# Mutations in an antibody Fv modelled against a Seleniivibrio nucleotidyltransferase family protein

Target sequence: MRFGLKEETIKAINSVFASYPQIEKAVIFGSRAKGNYREGSDIDICLFGNIDFVLLQNIEISLDALNLPYTIDLVVYDNIQNDELKEHVERVGVSFNITY

Starting Fv: VH: EVQLQQSGPELVQPGASVKISCKTSGYNFIHSMMHWVKQSHGKSLEWIGGILRLYGYTSYKQSFKDKATLTVDKSSSTAYMELNSLTSEDSAVYYCATRSFAYWGQGTLVTVSA VL: DILLTQSPAILSVSPGERVSFSCRASQSVSNFLHWFQQRINGSPRLLIEYATRLASGIPSRFSGSGSGTDFTLTINSVESEDIADYYCQQTLSSPLTFGSGTKLEIK

The predicted pose of the binder on its target:
Amino acid sequence: MRFGLKEETIKAINSVFASYPQIEKAVIFGSRAKGNYREGSDIDICLFGNIDFVLLQNIEISLDALNLPYTIDLVVYDNIQNDELKEHVERVGVSFNITY
Amino acid sequence: EVQLQQSGPELVQPGASVKISCKTSGYNFIHSMMHWVKQSHGKSLEWIGGILRLYGYTSYKQSFKDKATLTVDKSSSTAYMELNSLTSEDSAVYYCATRSFAYWGQGTLVTVSA
Amino acid sequence: DILLTQSPAILSVSPGERVSFSCRASQSVSNFLHWFQQRINGSPRLLIEYATRLASGIPSRFSGSGSGTDFTLTINSVESEDIADYYCQQTLSSPLTFGSGTKLEIK
């Protein structure tokens, strides 16, 4: 288990990301990256890459198709306007992509 | 069930602005990309833009970048579109729609009087 | 911008007949092509997503086929409630675009 998630859950999410070559990097942040999560905590993921609005929509639809019992909140790094959020991602973010 | 309720019809003069609301209901309304679509009385559907409600991230078709402003109010689960500097070419029905276009508002008629 | 060309502009058929709607894209949209129905005074209603996937609550007489640039919506046996305008839409790239529509009339 990593981030309070089963390895099969992590692999399923990364399989979706792998189908989108525009995603250069995925970073988990928030409570699951800090280790102070609850069982039902959201999965907060920051995506890096050339990801426009339409592509982000398509990624979200692909993740929904996994039917996981979690809320996955996506943000695109280059679109973050809030400096506190940007600093948080940079400080506590942990690589979510696993190369196998 | 997801439902989108739009504000009522608007009759306005050229040069004015209007702000159309799209109130959503449906829970687990986590992050929604809300789309806005224009349909002129010639039946073309034209994408205006979209907004990711959680973060206020917006994307516009280029021709609407200086015409439309999309905003959200998380506390009321309401998306807004403001159209400025109205002309007769802006007379149309305007729709809000969810991320997958599976749910649409009922439409808001905007009529710009000559 | 990706142009979607729908033909013909009007289809007129009898109840029970099979009808097909054509949508052609100016460049490949892969399977990011969707179909909508709009009845008079109504909002658009999603019928088919991703070229072939029947949307929730849509009767099985509707089906979609195609990929790339050439797409077809089919109604196996037309019913009177199918009188509407039909639109295709692509969601591969910004801006999202819709076809000009095909009107279905029942004789």

The site centres on a target helix bearing F53, V54, L56, Q57, N58, E60, I61 and D64, and extends to strand residues D73 to V75 and to N79 and L85. Initially, H:R99 forms salt bridges with E60 and D64, H:H35 hydrogen-bonds to Q57, and the light chain meets V54, N58 and I61.

H: and L: mark the binder's heavy and light chains, unprefixed residues belong to the target, and numbering is sequential along each chain. All structures and outcomes are computed, and none comes from an assay.

## H:S32N

H:S32, in CDR-H1, has no stable target contact. According to the structural model, H:S32N leaves binding essentially unaffected. Asparagine finds no steady partner either, and a hydrogen bond from H:Y57 to N79 disappears. The starting Fv remains the working design.

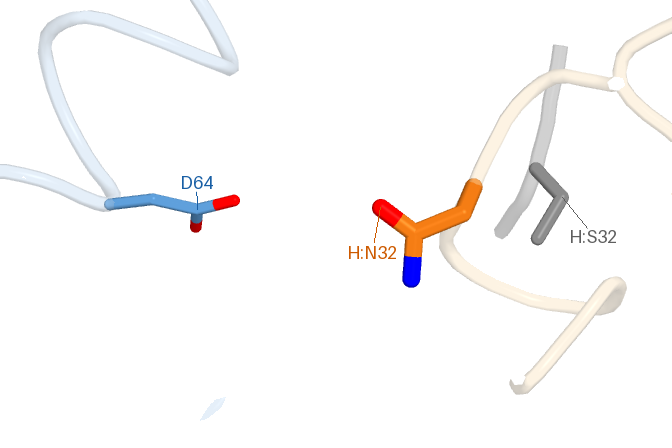
H:S32N near D64, with the old side chain in gray, the new one in orange and target residues in blue. Here and below, any dashes link polar atoms that lie close in one sampled model; the discussion ignores those that don't recur across predictions.

## H:L52M + L:Y50L + L:T91A

H:L52 grazes F53, L56, E60 and L74, L:Y50 rests against I61, and the backbone of L:T91 hydrogen-bonds to N58. Given these mutations, the binder will likely bind no differently, and they are dropped. Methionine packs against L56 and the backbone bond survives, but L:L50 and H:R99 make little contact with I61. Gains and losses may cancel.

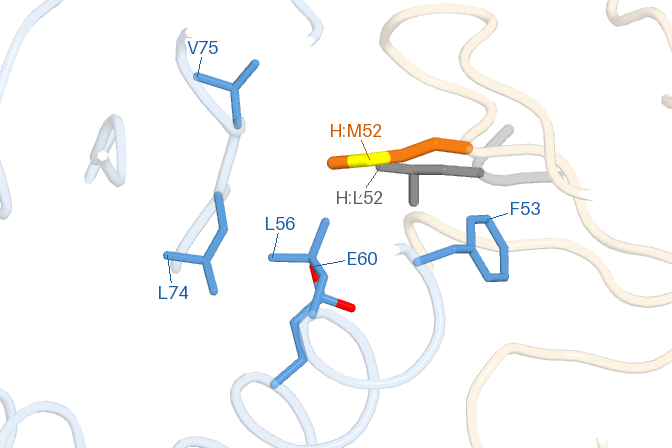
H:L52M with F53, L56, E60, L74 and V75.

## H:S32N + H:M33F + L:S94D

H:S32 has no steady partner, H:M33 lies against F53, L56 and Q57, and L:S94 meets V54. Predicted affinity comes out ahead, and this mutant becomes the working design.

H:F33 keeps methionine's contacts and adds E60, while H:W47 now reaches F53. H:N32 only brushes E60 and D73, and L:D94 retains V54 but sits near the like-charged D52. Fuller coverage of the helix by the aromatic ring is a plausible cause, though H:M33F is not tested alone.

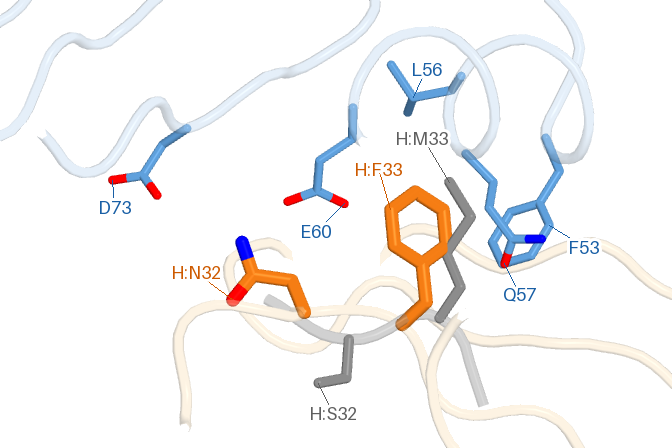
H:M33F and H:S32N with F53, L56, Q57, E60 and D73.

## H:F33V + L:L92Y

H:F33 spans F53, L56, Q57 and E60, while L:L92 skims V54 and N58. In the model, this pair greatly decreases binding and is discarded. Valine reaches only F53, H:Y57 loses contact with L56, and L:Y92 just grazes V54. The short valine probably leaves the centre of the interface underfilled.

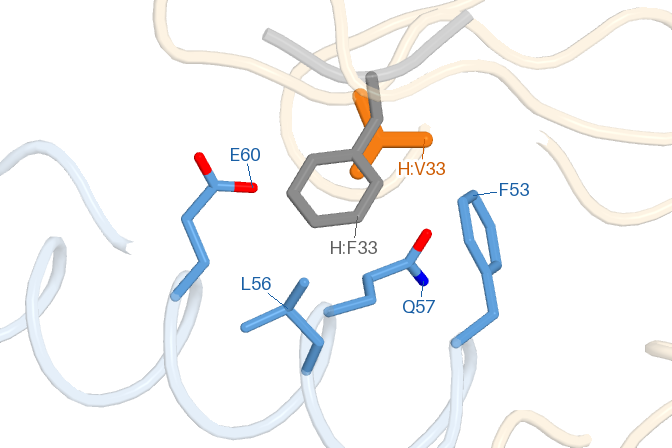
H:F33V with F53, L56, Q57 and E60.

## H:L52D + L:F32K

H:L52 lightly touches F53, L56 and L74, and L:F32 packs against N58. With both mutations, the binder is expected to bind far worse, so neither is kept. The model cannot place it reliably, leaving the new contacts unknown. A carboxylate among hydrophobic residues and near E60 could be costly, as could losing the light-chain ring.

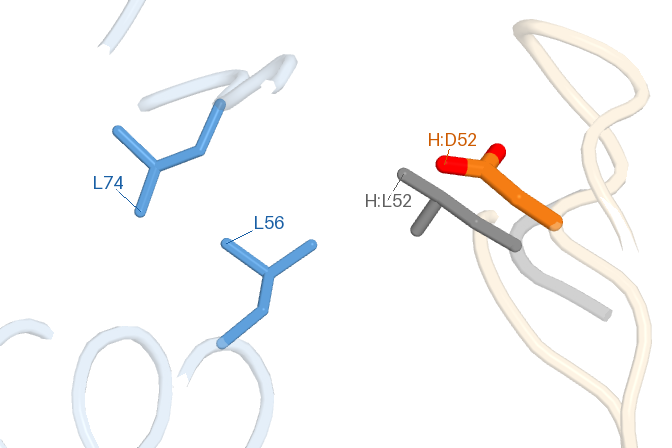
H:L52D with L56 and L74.

## H:S100L

H:S100, in CDR-H3, makes marginal contact with I61. The mutant's computed affinity comes out about even, and serine stays. Leucine does pack against I61, but extra hydrophobic contact here apparently adds little.

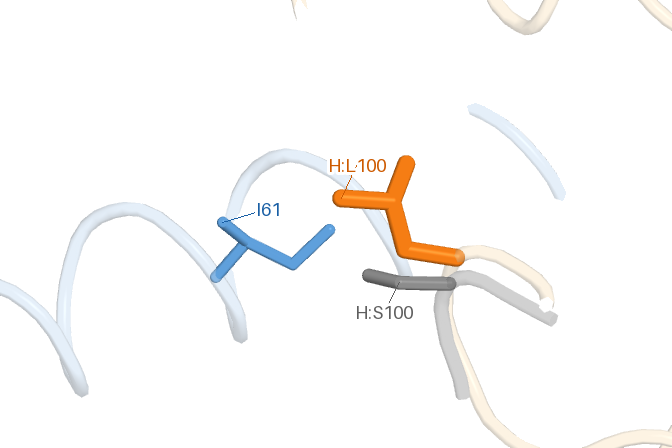
H:S100L with I61.

## H:L52Q

H:L52, in CDR-H2, sits loosely beside F53, L56 and L74. According to the model, H:L52Q increases binding, and it joins the working design.

Glutamine hydrogen-bonds to the backbone of L74, and H:Y55 gains packing on the same residue. A neutral amide seems to suit this exposed strand backbone: it supplies a bond that leucine and methionine side chains cannot, without aspartate's charge.

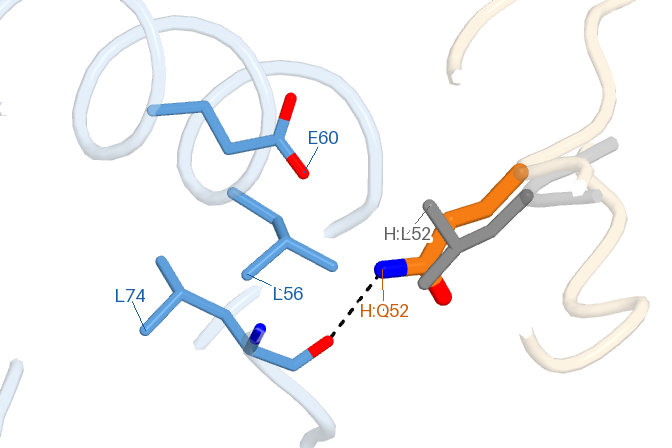
H:L52Q with L56, E60 and L74.

## H:G50T + H:L54A + H:Y57T

H:G50 grazes F53 and H:L54 rests on D73. H:Y57 packs against F53, L56 and N79, hydrogen-bonding to N79 and the F53 backbone. This mutant will likely bind far worse and is set aside. No dependable binding pose emerges. Shortening two contacting side chains while adding bulk at the glycine may disrupt CDR-H2, but the effects cannot be separated.

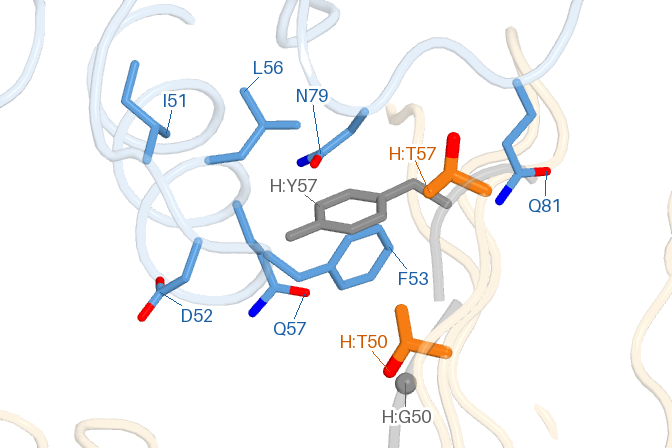
H:Y57T and H:G50T with target residues including F53, L56, Q57 and N79.

## H:F33Q + H:I51Y

H:F33 covers four helix residues, whereas H:I51 only brushes F53. Predicted affinity falls far behind that of the working design, which stands. H:Q33 keeps F53 and Q57 but loses L56, and H:Y51 remains peripheral. Both H:Q33 and H:Q52 hydrogen-bond to E60, yet these bonds apparently cannot replace the ring's packing. The tyrosine may also disturb the loop.

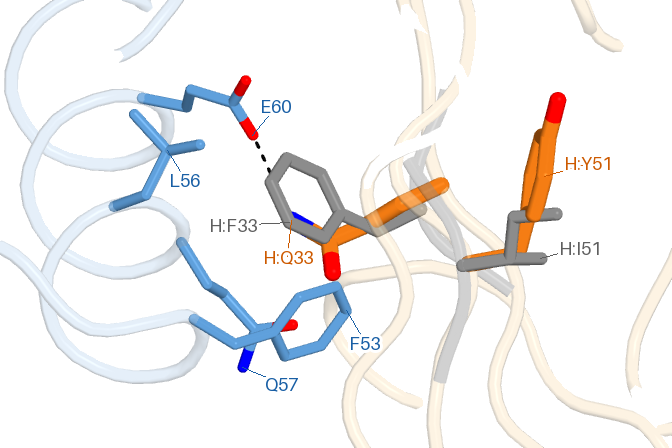
H:F33Q and H:I51Y with F53, L56, Q57 and E60.

## H:I30N + H:Y57M

H:I30 has no stable target contact, while H:Y57 packs against F53, L56 and N79 and makes two hydrogen bonds. In the model, the pair increases binding, and both mutations are carried forward.

H:N30 makes no steady contact either. H:M57 packs against D52, F53 and N79 without tyrosine's hydrogen bonds, which thus appear dispensable. Flexible methionine may fit better, but the contacts do not clearly explain the gain, and H:I30N could act indirectly.

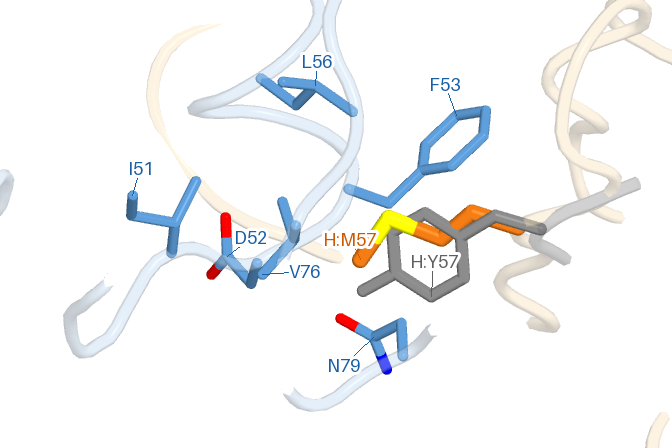
H:Y57M with I51, D52, F53, L56, V76 and N79.

## H:F33R + L:F32G

H:F33 lies across the helix, and L:F32 against N58. Given these mutations, the binder will likely bind far worse, and both phenylalanines are retained.

H:R33 forms a salt bridge with E60 but packs only on F53, and L:G32 has no steady contact. H:N32 loses a hydrogen bond it makes to E60 in the working design. New packing by H:R99 on E60 and L:Y50 on I61, even with the salt bridge, seems too little to offset two lost rings.

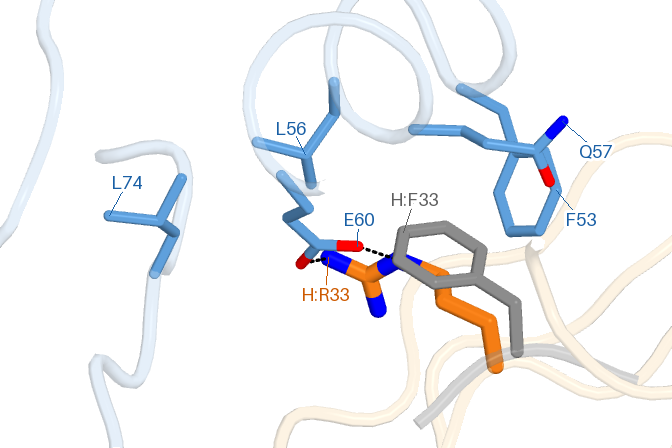
H:F33R with F53, L56, Q57, E60 and L74.

## H:F33T + L:F32W + L:L92I

H:F33 contacts F53, L56, Q57 and E60, L:F32 contacts N58, and L:L92 skims V54 and N58. Computed affinity comes out behind, so the working design is unchanged. Both light-chain replacements preserve their contacts, but threonine, like valine, reaches only F53, making it the likeliest cause. H:Q52 gains a hydrogen bond to E60 as H:N32 loses one.

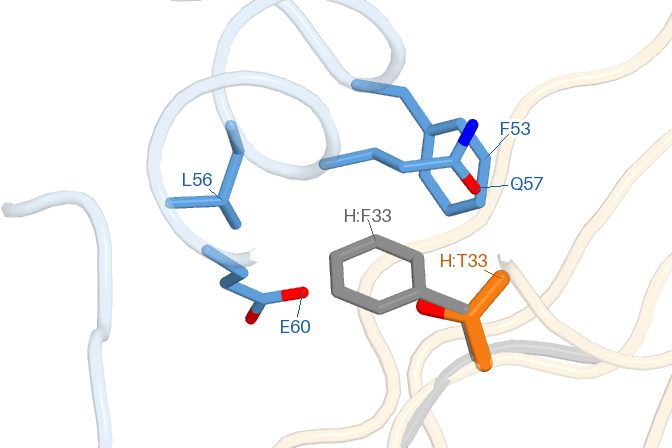
H:F33T with F53, L56, Q57 and E60.

## L:T91V

L:T91, in CDR-L3, hydrogen-bonds to N58 through its backbone. According to the model, L:T91V leaves binding about the same, and it is not adopted. The bond persists, as it does with alanine, presumably because it needs no particular side chain.

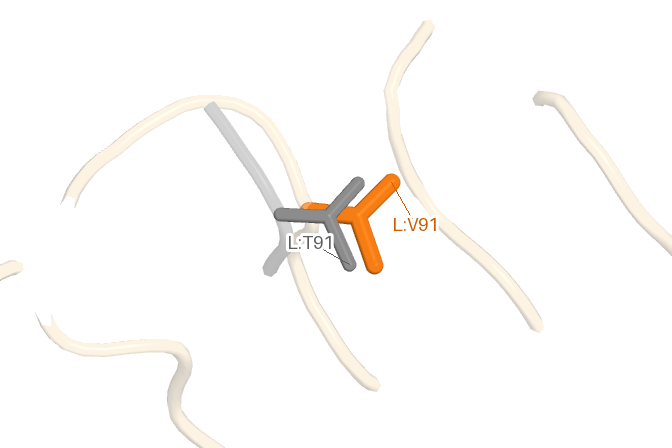
L:T91V, with no target residue close enough to be drawn.

## H:G50H + H:I51N

H:G50 and H:I51 each touch F53 only lightly. The mutant is expected to bind far worse and is discarded. Its position on the target is uncertain, so contacts offer no explanation. Histidine may crowd the space beside F53, or asparagine may remove hydrophobic support from CDR-H2.

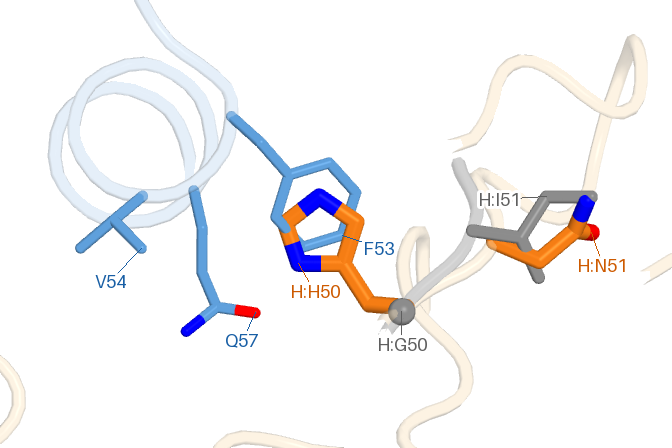
H:G50H and H:I51N laid onto the earlier design's pose, with F53, V54 and Q57.

## H:F33Y

H:F33 packs against F53, L56, Q57 and E60. With tyrosine, predicted affinity comes out behind, and phenylalanine stays. H:Y33 hydrogen-bonds to E60 but loses L56, and the salt bridge from H:R99 to E60 disappears. The added hydroxyl probably shifts the ring and competes with the arginine for E60.

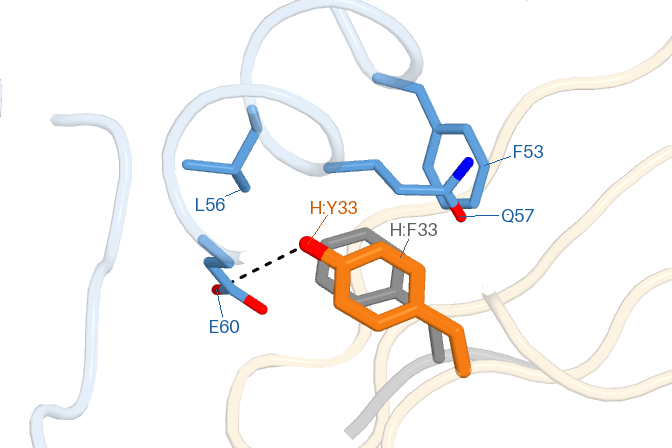
H:F33Y with F53, L56, Q57 and E60.

## Final design

The best design carries H:I30N + H:S32N + H:M33F + H:L52Q + H:Y57M + L:S94D. It is predicted to bind far better than the starting Fv, with a confidently modelled interface.

Final Fv: VH: EVQLQQSGPELVQPGASVKISCKTSGYNFNHNFMHWVKQSHGKSLEWIGGIQRLYGMTSYKQSFKDKATLTVDKSSSTAYMELNSLTSEDSAVYYCATRSFAYWGQGTLVTVSA VL: DILLTQSPAILSVSPGERVSFSCRASQSVSNFLHWFQQRINGSPRLLIEYATRLASGIPSRFSGSGSGTDFTLTINSVESEDIADYYCQQTLSDPLTFGSGTKLEIK

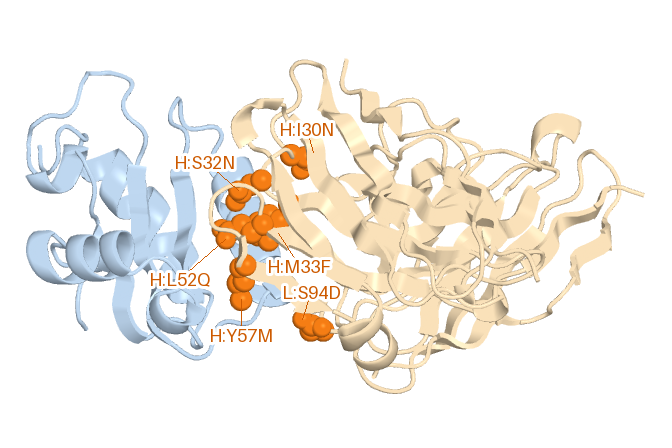
The final complex, with the target in pale blue, the binder in pale orange and side chains that differ from the start as orange spheres.

## What the predictions favor

The predictions favor phenylalanine at H:33, covering F53, L56, Q57 and E60, and a neutral amide at H:52 to bond with the L74 backbone. Methionine is accommodated at H:57, beside F53 and N79. Around these, the best design keeps H:R99 paired with E60 and D64, H:N32 bonded to E60, H:H35 bonded to Q57, H:L54 and H:Y55 along the strand, and an aromatic L:32 against N58. Position L:91 tolerates several small side chains, and added bulk at H:100 brings no clear gain.

Small, polar or charged replacements at H:33 are best avoided, even those that bond to E60. Mutants that enlarge H:G50, replace H:I51, put aspartate at H:52 or remove the ring at L:32 also fare poorly in the model, although each of these changes is seen only alongside others.